# Mutating an antibody Fv against the PAMR1 CUB domain

The target is the CUB domain of inactive serine protease PAMR1 from Xenopus tropicalis.

Target sequence: CGEVIQAARGEIMLESYPFNARCEWSIQVAPGYTVELRFGMLSLEFDYMCQYDYLEVRDGDNVDAKILKRFCGNQRPLSLRSTGNSLHLLFQSDGSKNFDGFYVTFEEV

Starting Fv: VH: QVQLVQSGAEVKKPGASVKVSCKASGYTFTSYSIHWVRQAPGQGLEWMGYIDLRKDIIKYNEKFRGKATMTSDTSASTAYMELSSLRSDDTAVYYCARLANSAEFDDYWGQGTTVTVSS VL: DIVMTQSPSTLSASVGDRVTITCKASQDVEIFLAWYQQKPGKAPKLLISDAEDLESGVPSRFSGSGSGTEFTLTISSLQPDDFATYFCQQSETEPETFGQGTKLEIK

Structure prediction before any mutation:
Amino acid sequence: CGEVIQAARGEIMLESYPFNARCEWSIQVAPGYTVELRFGMLSLEFDYMCQYDYLEVRDGDNVDAKILKRFCGNQRPLSLRSTGNSLHLLFQSDGSKNFDGFYVTFEEV
Amino acid sequence: QVQLVQSGAEVKKPGASVKVSCKASGYTFTSYSIHWVRQAPGQGLEWMGYIDLRKDIIKYNEKFRGKATMTSDTSASTAYMELSSLRSDDTAVYYCARLANSAEFDDYWGQGTTVTVSS
Amino acid sequence: DIVMTQSPSTLSASVGDRVTITCKASQDVEIFLAWYQQKPGKAPKLLISDAEDLESGVPSRFSGSGSGTEFTLTISSLQPDDFATYFCQQSETEPETFGQGTKLEIK
Repeated sequence: CGEVIQAARGEIMLESYPFNARCEWSIQVAPGYTVELRFGMLSLEFDYMCQYDYLEVRDGDNVDAKILKRFCGNQRPLSLRSTGNSLHLLFQSDGSKNFDGFYVTFEEV
Repeated sequence: QVQLVQSGAEVKKPGASVKVSCKASGYTFTSYSIHWVRQAPGQGLEWMGYIDLRKDIIKYNEKFRGKATMTSDTSASTAYMELSSLRSDDTAVYYCARLANSAEFDDYWGQGTTVTVSS
Repeated sequence: DIVMTQSPSTLSASVGDRVTITCKASQDVEIFLAWYQQKPGKAPKLLISDAEDLESGVPSRFSGSGSGTEFTLTISSLQPDDFATYFCQQSETEPETFGQGTKLEIK
């Protein structure tokens, strides 16, 4: 799961996510633009530190970029925006309960 | 209306034990963790650990393993922390809290329970 | 354990001043840092989570910044209600740890 996406807009959906998953997406838009990420849905297992099931968004195109946010639980987050032309998403789950996953859209702005 | 109400102040002698209660109301008790934090007189805050009622997990700061025992009674929506073999340096205010790690979630604290250990 | 070191330990200031409190972590805690306000005899109150996110009901004169190992809390125009002790807390790695506190006093 996960992919490198080069597009002006698109969506990423993960439903009924697997146990012990690690999925990475790299979103790249045209140079000179930024990426806006909007949430349609978030349904991950809640944890106080989001250390078990989480979606982590970073300001760049890889796992070493500065983290913007880490999400878990089931409250729909506010939108996020990169400073450059890429965002990185990391989804990780542990070996416990399945939840509905997440649905996000992105577009260059 | 989320509230955490703690038991009253305790004065104990060295070697005794004390059990502090934390009664929760205004939310589904089994859906959140309860943390315990202490504050010695004139000192900063120390995280002691939490009980995660949803996952049935208890985590201790290793500094307090063997000193503190965290339990709960879900039918009473109450968390407990027992301190054993009390010493004078266990004198502190002990807070229970439903902590947040995101602006999307609110933080709730009990009023604190003062435990004084003196000979 | 991650050591959180605040500076200064005590800060004297007047109403209307801009004040800045610094928190340094002994290890990278990314953004997982919170700021609390505590008044005497009261439980701490969360002001800022995730380094920069202002909690609901907290006045906009409070702001946070930083990531990694160095973080700041700024009060842009100090009000009488702001005289309190402030703590930072990391939640990146267990055990969670607090800074030793910064007491903000009236000058």

The site is mostly loops. It includes aromatic F46, Y48 and Y52, acidic E45 and D94, and a stretch from K66 to P77 containing a short strand. All structures and binding outcomes here are computational estimates, and none has been measured.

Numbering is sequential along each chain. Binder residues are marked heavy-chain or light-chain, and unmarked residues are the target's. Each step mutates the parent sequence, meaning the best design so far.

## Step 1: Heavy-chain N101V

Heavy-chain N101 rests against Y48 and hydrogen-bonds to its backbone. Does valine make the binder stick better?

No, predicted binding stays roughly where it was, and the parent sequence stands. Valine keeps the packing without the hydrogen bond, suggesting that this bond adds little.

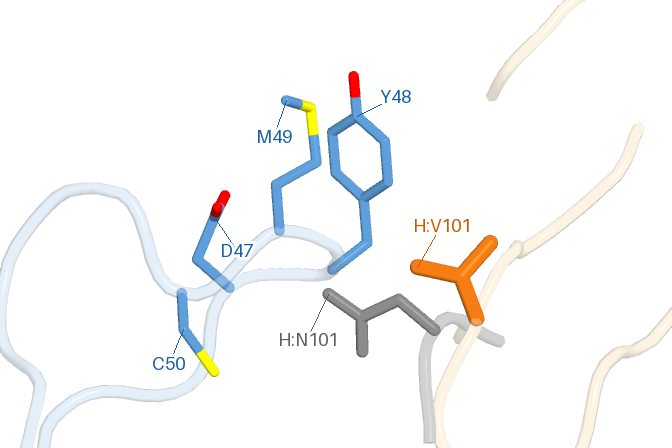
Heavy-chain N101V near D47, Y48 and M49, with the old side chain gray, the new one orange and target residues blue. The close-ups each come from a single predicted structure, whose polar contacts are dashed; the text counts only contacts that most of the models share.

## Step 2: Light-chain I31D

Light-chain I31 lies against I67. Is aspartate a gain, a loss or a wash?

A large predicted loss, so it is dropped. The variant cannot be placed reliably on the target. Putting a charge against hydrophobic I67 is probably costly.

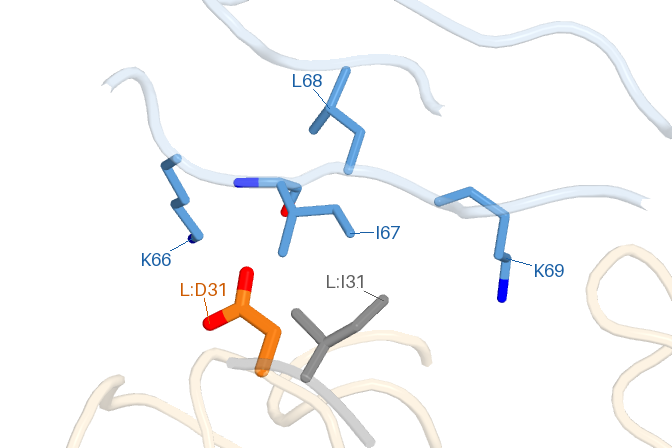
Light-chain I31D beside K66, I67, L68 and K69.

## Step 3: Heavy-chain K55R/N101H

Heavy-chain K55 forms salt bridges with E45 and D94, hydrogen-bonds to S96 and leans on E45 and Y52. Heavy-chain N101 contacts Y48 and its backbone. Is this version a better binder than the parent sequence?

Yes, it is predicted to be better, and both mutations carry forward. Arginine retains the salt bridges and the S96 and Y52 contacts, histidine meets Y48 without the backbone bond, and heavy-chain F105 now reaches G73. Arginine's broad charged group may span the acids better, but neither mutation is tested alone.

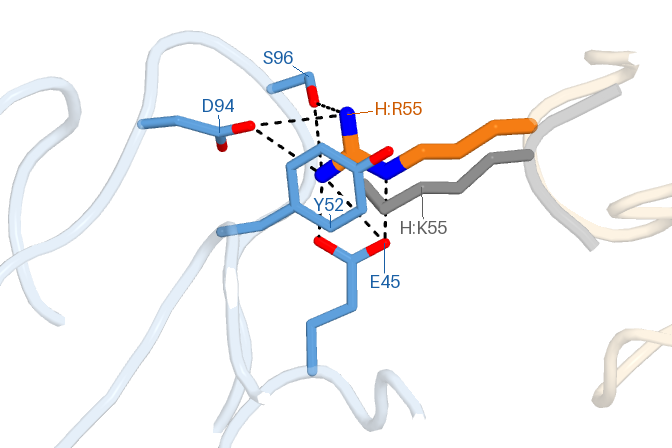
Heavy-chain K55R among E45, Y52, D94 and S96.

## Step 4: Heavy-chain R55T/light-chain I31L

Heavy-chain R55 engages E45, D94, Y52 and S96, while light-chain I31 touches I67. Do these mutations improve binding?

No, predicted binding is far worse, and both are discarded. No dependable pose emerges. Short, neutral threonine is unlikely to replace arginine's salt bridges, though leucine's different shape may also contribute.

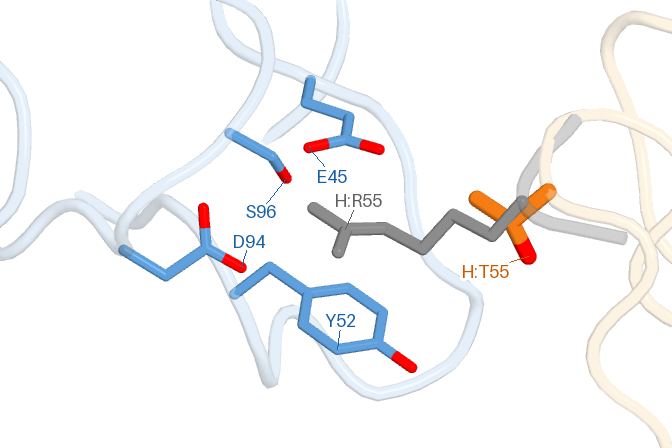
Heavy-chain R55T, laid onto the earlier design's pose, with E45, Y52, D94 and S96.

## Step 5: Heavy-chain R54D

Heavy-chain R54 sits against E45. Is reversing its charge a gain, a loss or a wash?

A predicted wash, so arginine stays. Aspartate lies near the like-charged E45 but pairs with K97. Heavy-chain R55 trades D94 and S96 for a D47 salt bridge, E45 packing and a bond to the F46 backbone. These changes plausibly cancel.

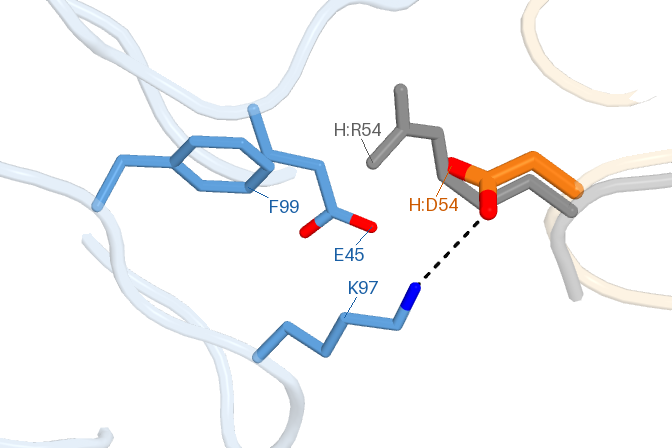
Heavy-chain R54D near E45, K97 and F99.

## Step 6: Heavy-chain R55V/light-chain D50Y

Heavy-chain R55 bridges E45 and D94, and light-chain D50 pairs with K69. Does this version outdo the parent sequence?

No, it is computed to be a much poorer binder and is set aside. Valine only grazes K97, and heavy-chain F105 leaves G73. Tyrosine rests on K69 and bonds to the R70 backbone, while heavy-chain E104 pairs with K69. Losing the arginine's network is the likeliest cause, though it is not isolated.

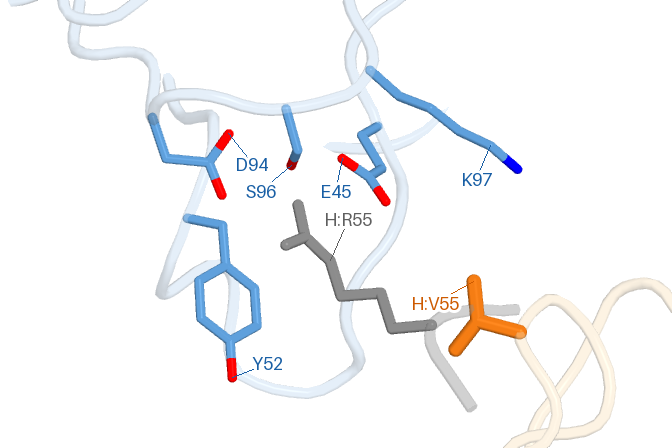
Heavy-chain R55V with E45, Y52, D94, S96 and K97.

## Step 7: Light-chain I31N

Light-chain I31 contacts I67. Does asparagine make the binder stick better?

No, predicted binding hardly moves, so isoleucine remains. Asparagine keeps the I67 contact and hydrogen-bonds to the L68 backbone, and heavy-chain E104 gains a salt bridge with K69. Since asparagine resembles aspartate in shape, charge probably explains step 2.

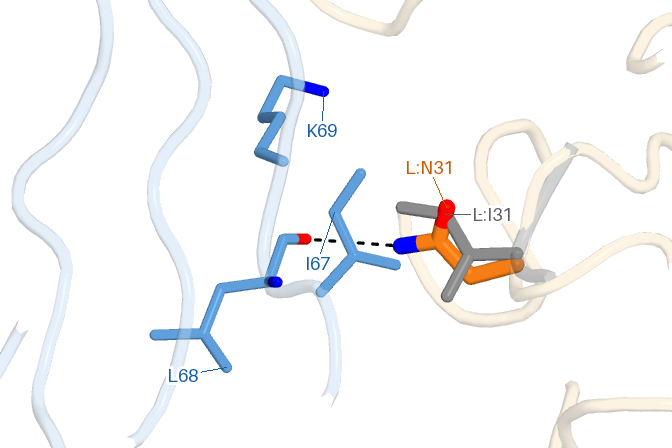
Light-chain I31N beside I67, L68 and K69.

## Step 8: Light-chain D50Y/S91Q/E94W

Light-chain D50 pairs with K69, light-chain S91 brushes M49, and light-chain E94 touches M49 and hydrogen-bonds to Y48. Gain, loss or wash?

A predicted loss, and none is kept. Tyrosine lies along K69 and R70, bonding to the latter's backbone. Glutamine scarcely reaches M49, and tryptophan only skims Y48. Heavy-chain A100 gains contact with F46, and light-chain I31 with L68. The lost polar interactions may outweigh this added packing.

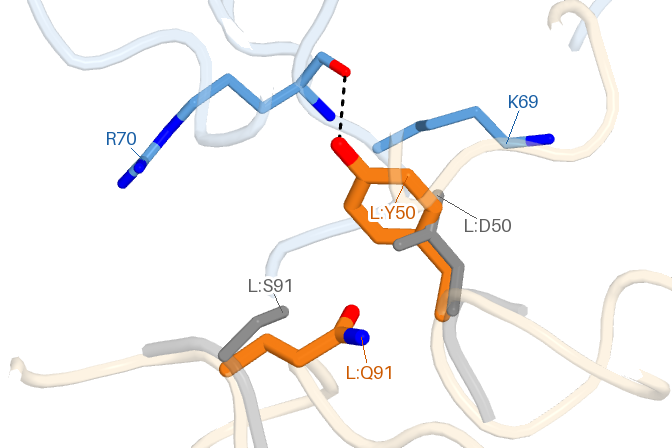
Light-chain D50Y/S91Q with K69 and R70.

## Step 9: Heavy-chain H35F/R55M

Heavy-chain H35 adjoins Y48, and heavy-chain R55 holds E45, D94, S96 and Y52. Is this version the better binder?

No, it is predicted to be far poorer, so the parent sequence stands. Phenylalanine still meets Y48, to which heavy-chain Y50 now hydrogen-bonds, but methionine retains only Y52. Heavy-chain F105 loses G73, and light-chain E94 loses M49. Length without charge appears insufficient beside the acids, although phenylalanine may share the blame.

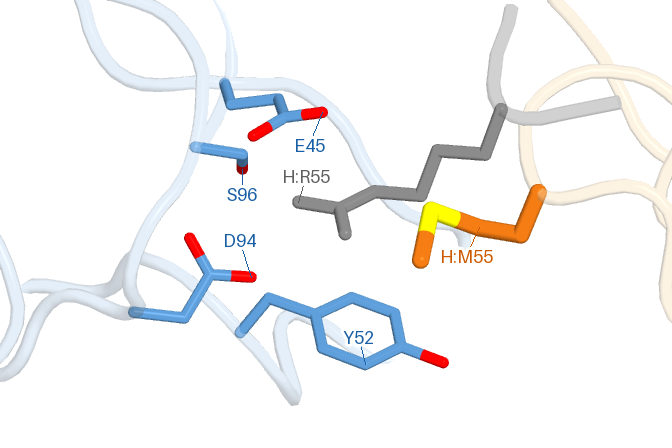
Heavy-chain R55M among E45, Y52, D94 and S96.

## Step 10: Heavy-chain H35A/Y50W/I57M

Heavy-chain H35 and heavy-chain Y50 both press against Y48, while heavy-chain I57 grazes Y52. Do these mutations strengthen binding?

No, they weaken predicted binding and are dropped. Tryptophan keeps the Y48 contact and methionine remains marginal at Y52, but alanine makes no lasting contact. Light-chain E94 also loses its bond to Y48. A looser fit around that tyrosine is a plausible cause.

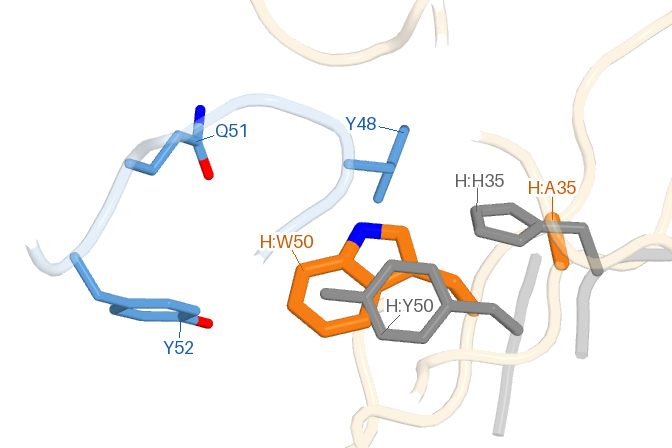
Heavy-chain H35A/Y50W near Y48, Q51 and Y52.

## Step 11: Heavy-chain F105M

Heavy-chain F105 covers F46, G73 and Q75. Is methionine a gain, a loss or a wash?

A computed wash, leaving phenylalanine in place. Methionine retains only F46, which suggests that the other contacts are dispensable and a ring is not required.

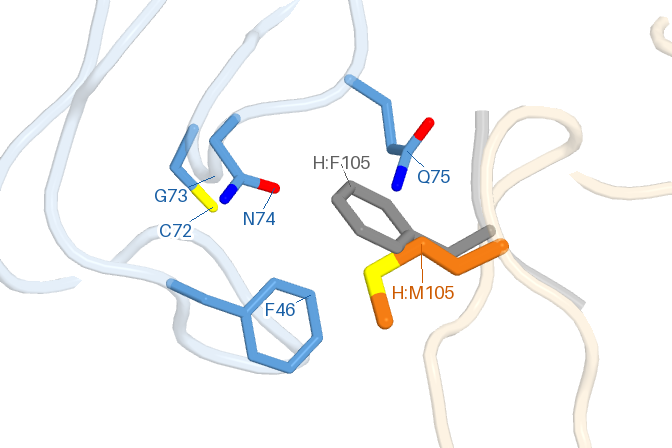
Heavy-chain F105M beside F46, G73 and Q75.

## Step 12: Heavy-chain I57L/E104Q/D107E

Heavy-chain I57 skims Y52, heavy-chain E104 brushes F71, Q75 and P77, and heavy-chain D107 has no consistent partner. Does this version bind better than the parent sequence?

Yes, it is predicted to, and it becomes the parent sequence. Leucine still skims Y52, glutamine lightly meets Q75, R76 and P77, and the new glutamate finds no steady partner. Light-chain D50 loses its K69 salt bridge. The contacts do not explain the gain.

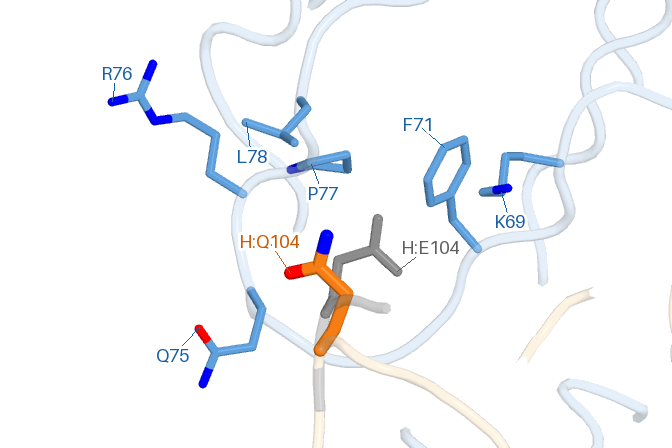
Heavy-chain E104Q near K69, F71, Q75, R76 and P77.

## Step 13: Light-chain D53S

Light-chain D53 forms a salt bridge with K69. Does serine make the binder stick better?

No, it makes predicted binding worse, so aspartate stays. Serine hydrogen-bonds to K69, light-chain D50 regains its bridge there, and light-chain E96 touches and bonds to Y48. These apparently fail to replace the original charge pair.

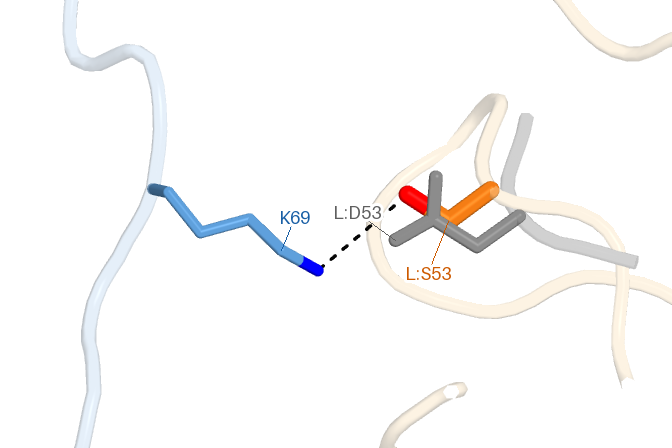
Light-chain D53S beside K69.

## Step 14: Light-chain E96I

Light-chain E96 makes only glancing contact with Y48. Is isoleucine a gain, a loss or a wash?

A predicted gain, and it carries forward. Isoleucine settles against Y48, and heavy-chain D52 no longer sits near the like-charged D47. A nonpolar side chain probably suits the tyrosine ring better than a carboxylate, which is costly to shield from water.

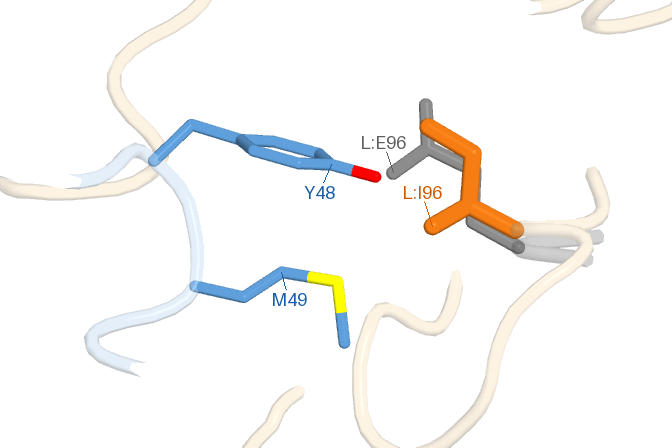
Light-chain E96I beside Y48 and M49.

## Step 15: Heavy-chain R55H/A100F

Heavy-chain R55 engages E45, D94, S96 and Y52, while heavy-chain A100 just reaches F46 and Y48. Is this version the better binder?

No, it is modelled as poorer and is not kept. Histidine touches E45 and Y52 and hydrogen-bonds to E45, but forms no salt bridge. Phenylalanine lies on F46, while heavy-chain L99 loses Y48 and heavy-chain F105 loses G73. Either the missing charge or the added bulk could be responsible.

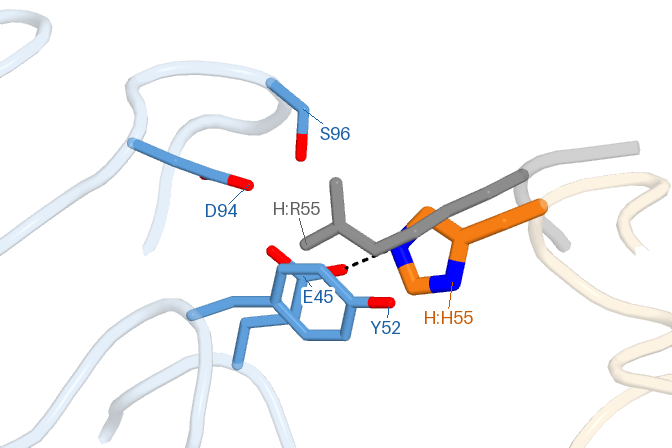
Heavy-chain R55H among E45, Y52, D94 and S96.

## What this target wants

The best design carries heavy-chain K55R/I57L/N101H/E104Q/D107E and light-chain E96I. It is predicted to bind far better than the start, with a confidently modelled interface.

Final Fv: VH: QVQLVQSGAEVKKPGASVKVSCKASGYTFTSYSIHWVRQAPGQGLEWMGYIDLRRDLIKYNEKFRGKATMTSDTSASTAYMELSSLRSDDTAVYYCARLAHSAQFDEYWGQGTTVTVSS VL: DIVMTQSPSTLSASVGDRVTITCKASQDVEIFLAWYQQKPGKAPKLLISDAEDLESGVPSRFSGSGSGTEFTLTISSLQPDDFATYFCQQSETEPITFGQGTKLEIK

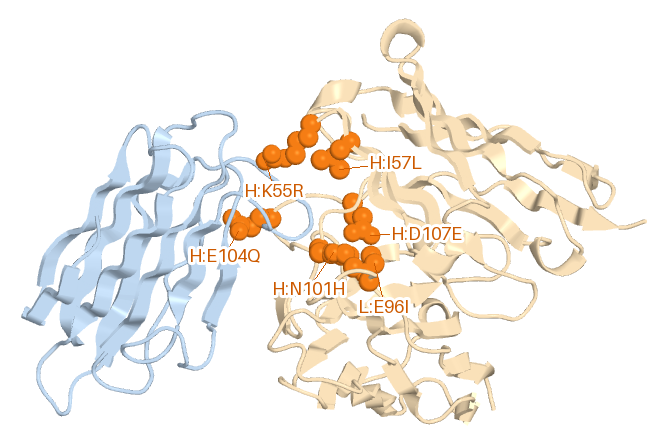
The final complex, with the target pale blue, the binder pale orange and side chains that differ from the start as orange spheres.

The predictions favor arginine at heavy-chain 55, pairing with E45 and D94 while contacting S96 and Y52. Every variant that removes it fares worse, although each also carries another mutation.

They also favor close packing around Y48, supplied by heavy-chain H35, Y50, L99 and H101 and by nonpolar light-chain I96, with a hydrogen bond from light-chain E94. F46 rests against heavy-chain Y32 and a hydrophobic side chain at heavy-chain 105, where phenylalanine and methionine both serve.

At K69, the predictions prefer an acid at light-chain 53. Nearby, light-chain E30 pairs with R58 and light-chain F32 covers I67 and R70, though neither is varied. Light-chain 31 accepts isoleucine or asparagine. Heavy-chain I57L/E104Q/D107E is supported only as a set, with its glutamine bonding to the Q75 backbone in the final model.

The predictions argue against aspartate beside I67, against loosening the fit around Y48, and against trading salt bridges for aromatic bulk.